# Mutating a nanobody against a PadR-like regulator

The target is a bacterial transcriptional regulator of the PadR-like family, possibly just one domain of it.

Target sequence: MRGRRGRGCGGQFLFSGEMLIPSILIILKKKSIHGYSLIEDLESIGIDTSLLHPSIVYRTLRMMEMHGLVASDWNTEGTGPARRIYTITDTGKGFLREWCLKAKRDIEMMEKLIKEAEGGE

The site is mostly helical. On the target, M63, H67, L69, F95 and W99 offer a largely nonpolar surface, with acidic E18 and E98 alongside. The binder is a 117-residue nanobody, numbered sequentially rather than by an antibody scheme.

Starting binder: QVQLQESGGGLVEAGGSLRLSCLGSGLSRWFNLVGWFRQAPGKEREFVASIFMGLDSTNYADSVKGRFTISRDNAKNTVYLQMSSLKPEDTAVYYCAGLSVFGEDVWGQGTQVTVSS

Folding the sequences together gives this model.
């Protein structure tokens, strides 16, 4: 039962592969990141990462870079091995806006359906 | 599963034009972003142009700005790349790819564009 308390555990069925790209872009709008820190960053915005394997995160970042949503460069600073630093691009910001528009429409439809289900006798 | 199919490649002289097509059932329903990429022999694949399926905003690589135009026709389930003022350095295999909000990308098989000098 651990790990919920407003942190990352409460959203298991909400977080799957479908939400990973938007969640990464939300983080990258705020800051550039090393790939290895991304799981902690996802947890900080409320994503349950308990079933998220790091290899999926790295492959997703590389795919996002191929499509131009993010850019990367090498950072050799610090005490560990060199790591890629990721930043969001204008294309990545556009992708996130498109996602938001679709998500808002889905929320509106869900609200309508809930009212229909609650309405009547 | 959505599949993407490119067409319209071929041989053209420098200064000429070609229009590439990317056909895919339900393009605007499945993908937030559709783009064109190219790969010349011995080089890495590079971005050419992309279009957002909801807002129609477009993005271009600097090397093609002013010469290439991406557009779409939802009724035909097709995204187009109009290429004008072609140069020999535009010679490559051109790929169409779609990226969904769900983190899936789908790539076509590619179509060869060859620009002779």
């Amino acid at each position: 039962m651990r790990g919920r308390r407003g942190r990352g555990c409460g959203g298991q069925f909400l977080f799957s592969g479908e939400m990973l790209i938007p969640s990464i872009l939300i983080i990258l709008k705020k800051k550039s990141i090393h790939g290895y820190s991304l799981i902690e960053d996802l947890e900080s915005i409320g994503i349950d990462t308990s079933l998220l394997h790091p290899s999926i995160v790295y492959r997703t970042l590389r795919m996002m870079e191929m499509h131009g949503l993010v850019a990367s460069d090498w950072n050799t600073e610090g005490t560990g091995p060199a790591r890629r630093i990721y930043t969001i691009t204008d294309t990545g910001k556009g992708f996130l806006r498109e996602w938001c528009l679709k998500a808002k429409r889905d929320i509106e439809m869900m609200e309508k359906l809930i009212k229909e289900a609650e309405g009547g006798e | 599963q959505v599949q993407l199919q490119e067409s319209g490649g071929g041989l053209v002289e420098a200064g000429g034009s070609l229009r590439l097509s990317c056909l895919g059932s339900g393009l605007s329903r499945w993908f937030n972003l559709v783009g064109w990429f190219r790969q010349a022999p011995g080089k890495e694949r590079e971005f050419v142009a992309s279009i957002f399926m909801g807002l129609d905003s477009t993005n271009y690589a600097d090397s093609v700005k002013g010469r290439f135009t991406i557009s779409r026709d939802n009724a035909k389930n097709t995204v187009y790349l109009q290429m004008s003022s072609l140069k020999p350095e535009d010679t490559a295999v051109y790929y169409c790819a779609g990226l969904s909000v769900f983190g899936e990308d789908v790539w076509g098989q590619g179509t060869q564009v060859t620009v002779s000098s």

All structures and outcomes here come from computational prediction, not measurement. Each round mutates the current lead, initially the starting binder, and is judged against it.

## Round 1: F to T at position 52, L to Y at position 99

With these two mutations, predicted affinity falls, and the lead stays. The binder's F52 in CDR2 rests on target T91, G94, F95 and E98, while its L99 in CDR3 meets target M63, H67, L69 and F95. The variant has no reliable pose. Shrinking one hydrophobic side chain and enlarging the other could each spoil the fit.

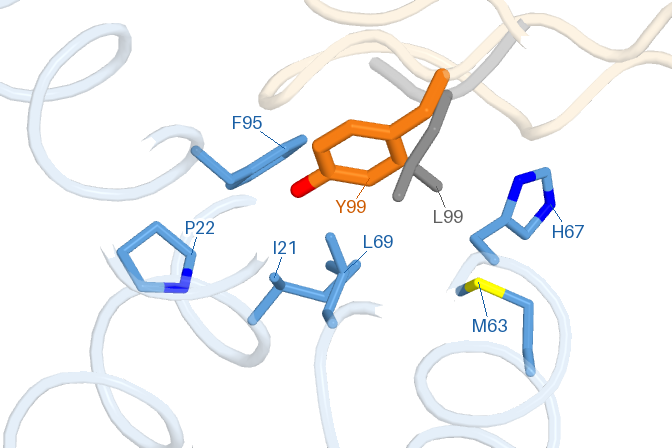
L to Y at position 99, overlaid on the earlier pose near target M63, H67, L69 and F95, with the old side chain gray, the new one orange and target residues blue. Only one of the repeated predictions is pictured each time, with dashes for its possible hydrogen bonds; a bond that most other predictions lack is treated as absent in the text.

## Round 2: F to K at position 52, G to K at position 103

When it comes to these lysines, predicted binding gets worse, and neither is kept. One replaces the binder's F52 ring, and the other replaces a CDR3 glycine that grazes target I21 and M63. The complex cannot be modelled with confidence. Charges may suit these mostly nonpolar surroundings poorly.

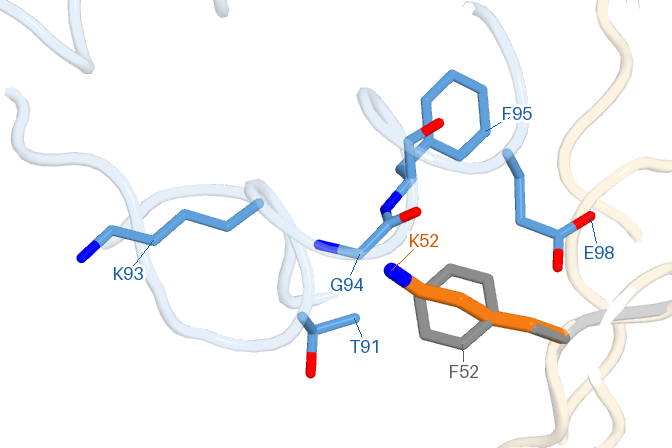
F to K at position 52, overlaid on the earlier pose near target T91, G94, F95 and E98.

## Round 3: N to D at position 32, L to K at position 55

Here the pair raises predicted binding and becomes the current lead. In CDR1, the binder's N32 lies against target F95, whereas D32 forms a salt bridge with target K102. In CDR2, L55 contacts target E98 and L101 and makes a backbone hydrogen bond to E98. Its replacement forms a salt bridge with E98, despite sitting near the target's positive R97.

The binder's V101 also gains contact with target F95 and E98. Complementary charges plausibly explain the gain, though neither mutation can claim it alone.

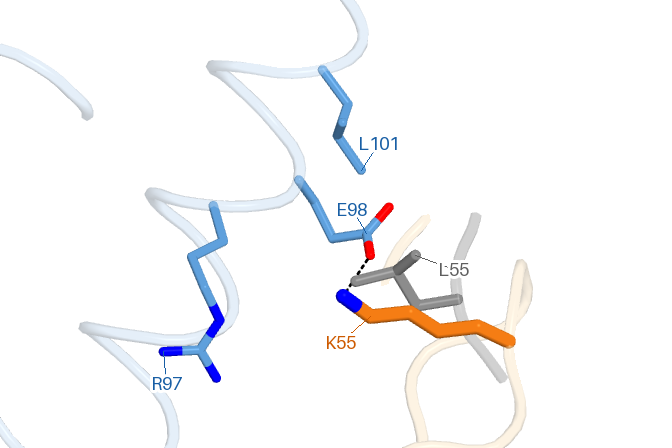
L to K at position 55, with target R97, E98 and L101.

## Round 4: G to N at position 98, S to D at position 100

The binder bearing these CDR3 mutations is predicted to stick less well than the current lead, which stays. Its G98 and S100 only brush target H67 and F95, respectively. The variant docks differently: N98 finds no lasting partner, while D100 meets target E18 and I21 and hydrogen-bonds to the backbone of target L20 and I21. New hydrogen bonds need not mean a better interface when the whole pose moves.

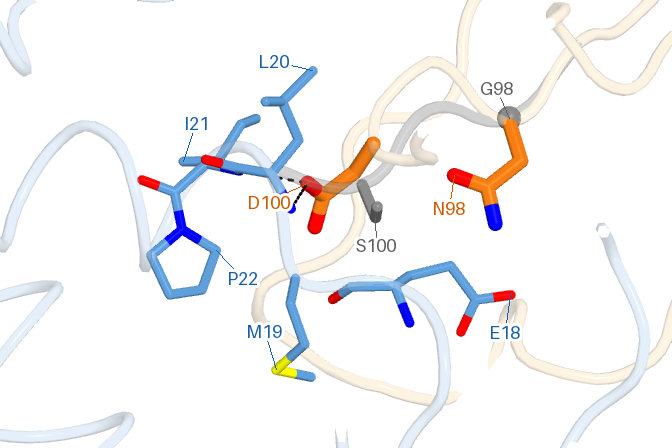
S to D at position 100 and G to N at position 98, with the old binder overlaid on the new pose near target E18, L20 and I21.

## Round 5: L to I at position 33, F to I at position 52

Once both isoleucines are in place, the binder is predicted to hold more loosely, so they are dropped. Binder position 33, in CDR1, keeps target F95 but loses T91. Position 52 keeps target G94 and E98 but loses F95. Elsewhere, the binder's L99 loses target L69 and its V101 loses target E98, although its D105 gains target M63. Since both replacements are hydrophobic, shape seems to matter too.

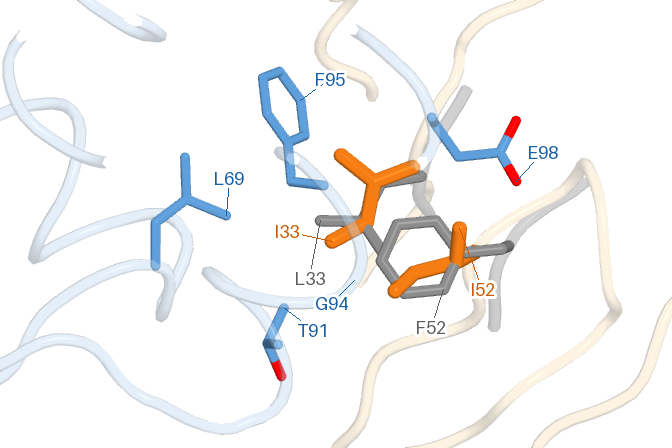
F to I at position 52 and L to I at position 33, with target T91, G94, F95 and E98.

## Round 6: S to M at position 100

Owing to this mutation, the predicted complex weakens sharply, and serine stays. The binder's S100 hardly meets target F95, yet methionine leaves no dependable pose. The contacts do not explain so large a loss; perhaps CDR3 needs a small residue here to hold its shape.

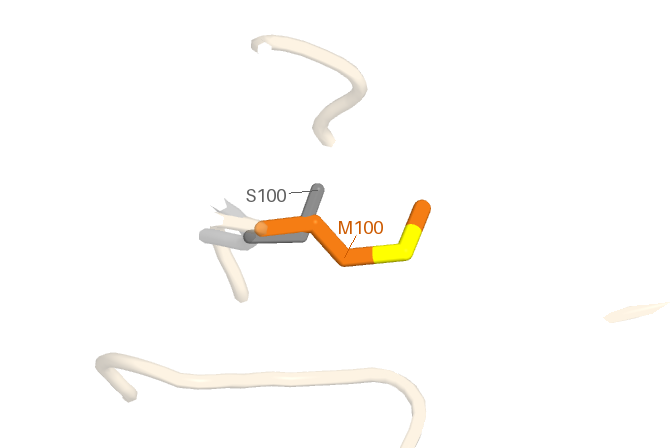
S to M at position 100, with no target residue close enough to draw.

## Round 7: N to K at position 59

With this CDR2 mutation, predicted affinity falls, and the lead is unchanged. Both side chains merely skim target D90 and T91. Lysine forms no salt bridge with the nearby aspartate, and the contacts leave the decline unexplained.

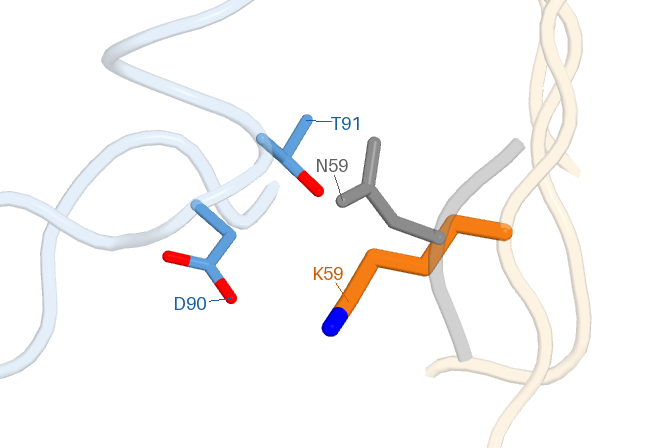
N to K at position 59, with target D90 and T91.

## Round 8: S to D at position 50, F to A at position 102

As for this pair, predicted binding gets far worse, and it is discarded. In the current lead, CDR2's S50 lightly touches target T91, and CDR3's F102 leans on target E18. No convincing pose emerges for the variant. The added charge, the missing ring or both could be responsible.

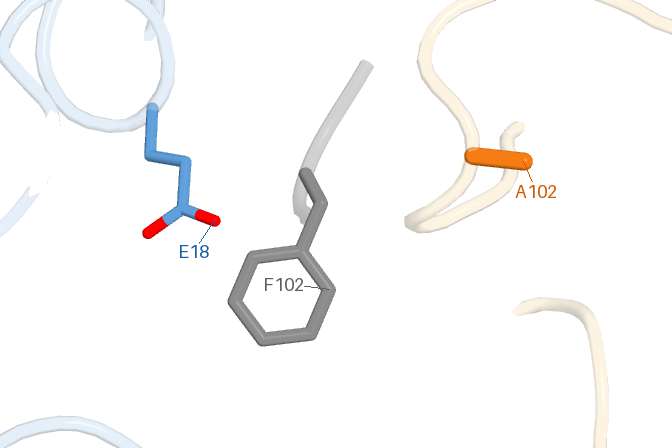
F to A at position 102, overlaid on the earlier pose beside target E18.

## Round 9: G to R at position 54, F to Y at position 102

Here the two mutations raise predicted binding, and both enter the current lead. The binder's Y102 leaves the phenylalanine's partner, target E18, to lie against target K102 and hydrogen-bond to target D106. Tyrosine keeps an aromatic ring while adding a hydroxyl suited to an acidic partner.

In CDR2, G54 has no persistent contact by this stage, and R54 sits near the like charge of target K102. The binder's W107 loses target H67. The hydrogen bond is an appealing explanation for the gain, but tyrosine is not tested alone.

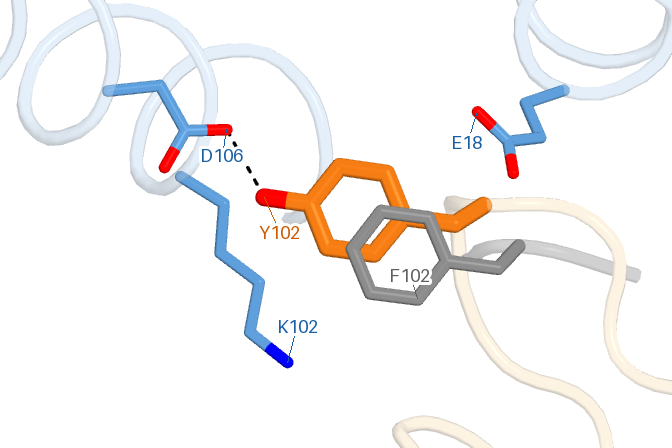
F to Y at position 102, with target E18, K102 and D106.

## Round 10: R to M at position 54

The binder bearing methionine is predicted to stick less well than the current lead, so arginine stays. M54 removes the like-charge pairing with target K102 and only grazes target E98. Arginine may offer a broader attraction to that glutamate, but the direct contacts do not account for its advantage.

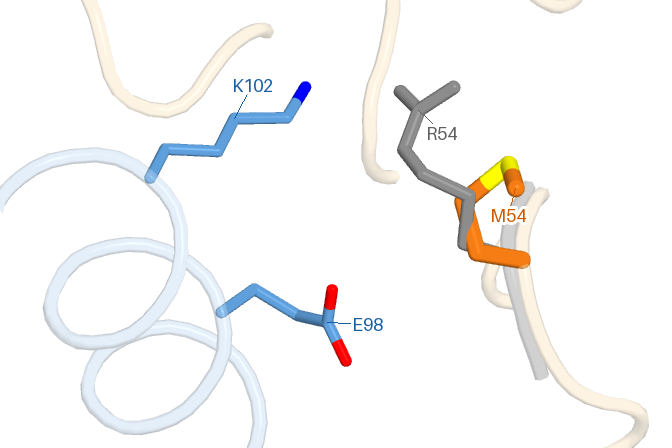
R to M at position 54, with target E98 and K102.

## Round 11: D to W at position 32, F to N at position 52

Once these mutations are made, the binder is expected to bind far more loosely, and neither is kept. They remove both the binder's D32 salt bridge to target K102 and its F52 ring against target T91, G94, F95 and E98. No trustworthy pose remains, and either loss could contribute.

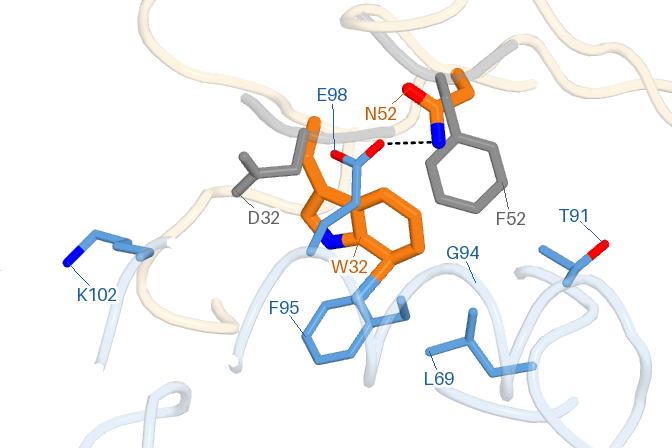
D to W at position 32 and F to N at position 52, with target T91, G94, F95, E98 and K102.

## Round 12: S to D at position 100

Owing to this aspartate, now tested alone, the predicted complex weakens greatly, and the lead stays. Like serine, it scarcely reaches target F95. The binder's V101 loses contact with target K102, its Y102 gains target E18, and its D32 moves away from target E98. These shifts suggest a disturbed loop without fully explaining the loss.

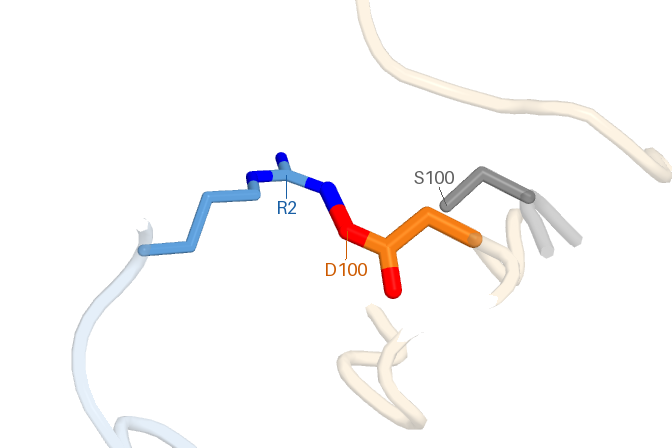
S to D at position 100, with target R2.

## Round 13: R to T at position 29, D to K at position 32

With these CDR1 mutations, predicted affinity falls steeply, and both are dropped. The binder's R29 just reaches target K102, while T29 has no consistent contact. K32 gives up the salt bridge to target K102 and settles on target F95, which the binder's L33 and V101 both lose. Charge reversal is a likely culprit, though it is not isolated.

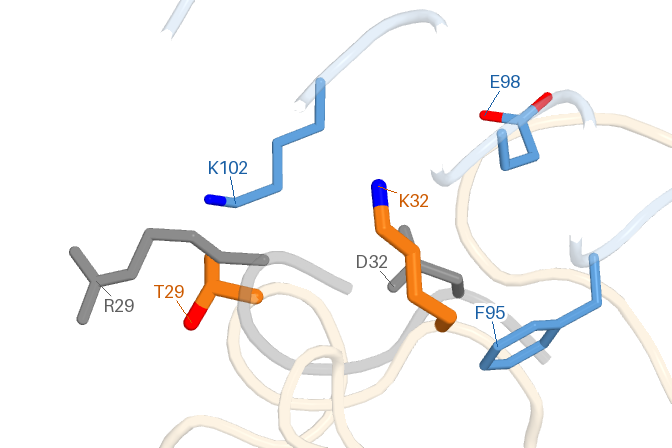
D to K at position 32 and R to T at position 29, with target F95, E98 and K102.

## Round 14: D to E at position 105

When it comes to this CDR3 mutation, predicted binding gets better, and the variant becomes the current lead. The binder's D105 contacts target M63 and hydrogen-bonds to target H67; E105 keeps only the hydrogen bond. Its extra methylene may let the carboxylate reach the histidine more comfortably, although no new contact explains the gain.

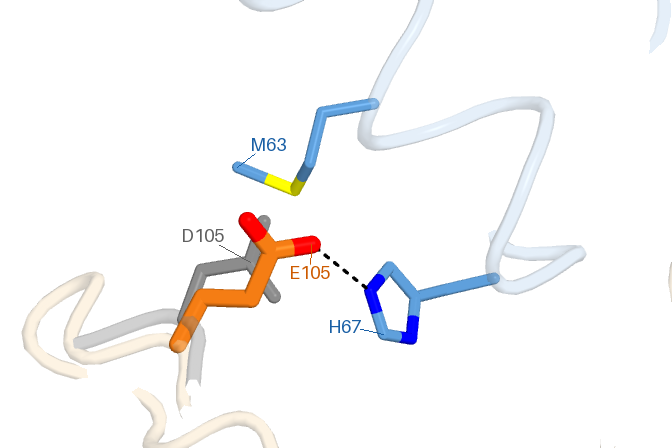
D to E at position 105, with target M63 and H67.

## Round 15: K to T at position 55, D to G at position 56

Here the CDR2 pair keeps predicted binding about steady, so the lead is retained. By now the binder's K55 only brushes target G94 and E98, and T55 likewise brushes E98. Neither residue at position 56 holds a contact. The binder's R54 gains a salt bridge to target E98 and contact with target L101, perhaps offsetting its L33 losing target T91.

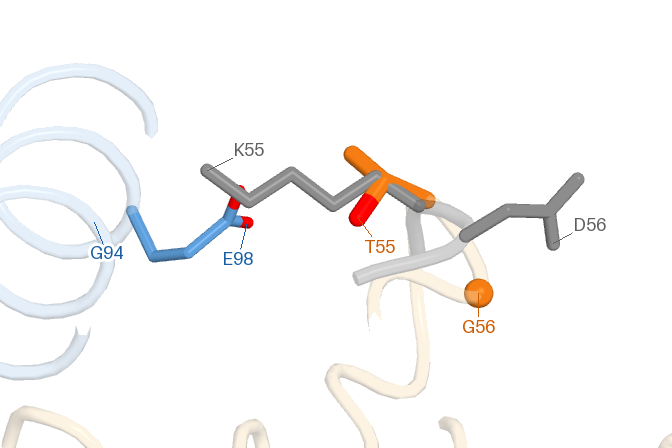
K to T at position 55 and D to G at position 56, with target G94 and E98.

## Round 16: S to T at position 100

The binder bearing threonine is predicted to stick far less well than the current lead, and serine stays. One added methyl group leaves the pose uncertain. The serine's faint contact with target F95 cannot explain this, so a constraint within CDR3 again seems plausible.

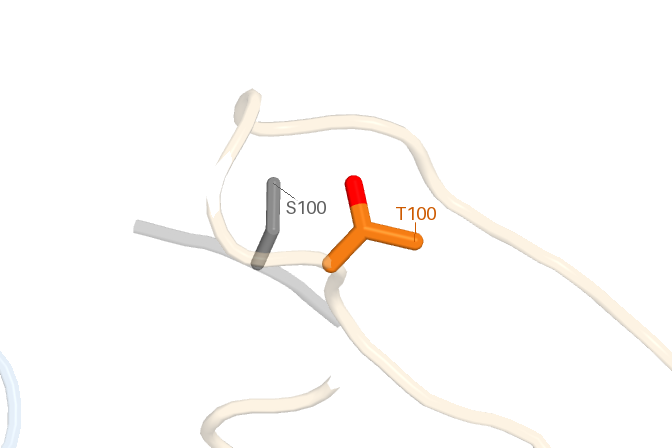
S to T at position 100, overlaid on the earlier pose, with no target residue close enough to draw.

## The resulting design

The best design is the lead from round 14, carrying D32, R54, K55, Y102 and E105. It has a confidently modelled interface and is predicted to bind far better than the starting binder.

Final binder: QVQLQESGGGLVEAGGSLRLSCLGSGLSRWFDLVGWFRQAPGKEREFVASIFMRKDSTNYADSVKGRFTISRDNAKNTVYLQMSSLKPEDTAVYYCAGLSVYGEEVWGQGTQVTVSS

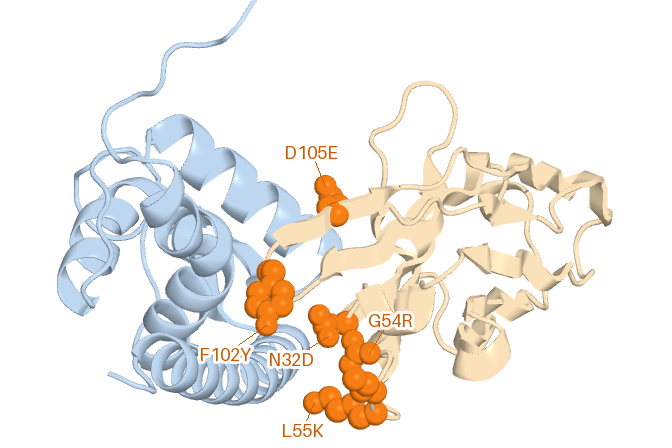
The whole final complex, with the target pale blue, the binder pale orange and side chains that differ from the start as orange spheres.

## What this target wants from a binder

The predictions favor a hydrophobic core around target F95, supplied by the binder's L33, F52, L99 and V101. The binder's framework residues F37 and W107 cover target M66, with F37 also reaching H67. Position 52 appears to want its aromatic ring: every replacement fares worse, though always alongside another mutation.

Around that core, they favor an acid at binder position 32 for target K102, tyrosine at binder position 102 for target K102 and D106, and glutamate at binder position 105 for target H67. At binder position 54, arginine is preferred to methionine, while positions 55 and 56 seem more forgiving.

The predictions argue against reversing the charge at binder position 32, removing the ring at 102 or placing lysine at 59, though only the last is tested alone. Most clearly, they favor keeping the binder's S100: it hardly touches the target, yet methionine, aspartate and threonine each cause a large predicted loss.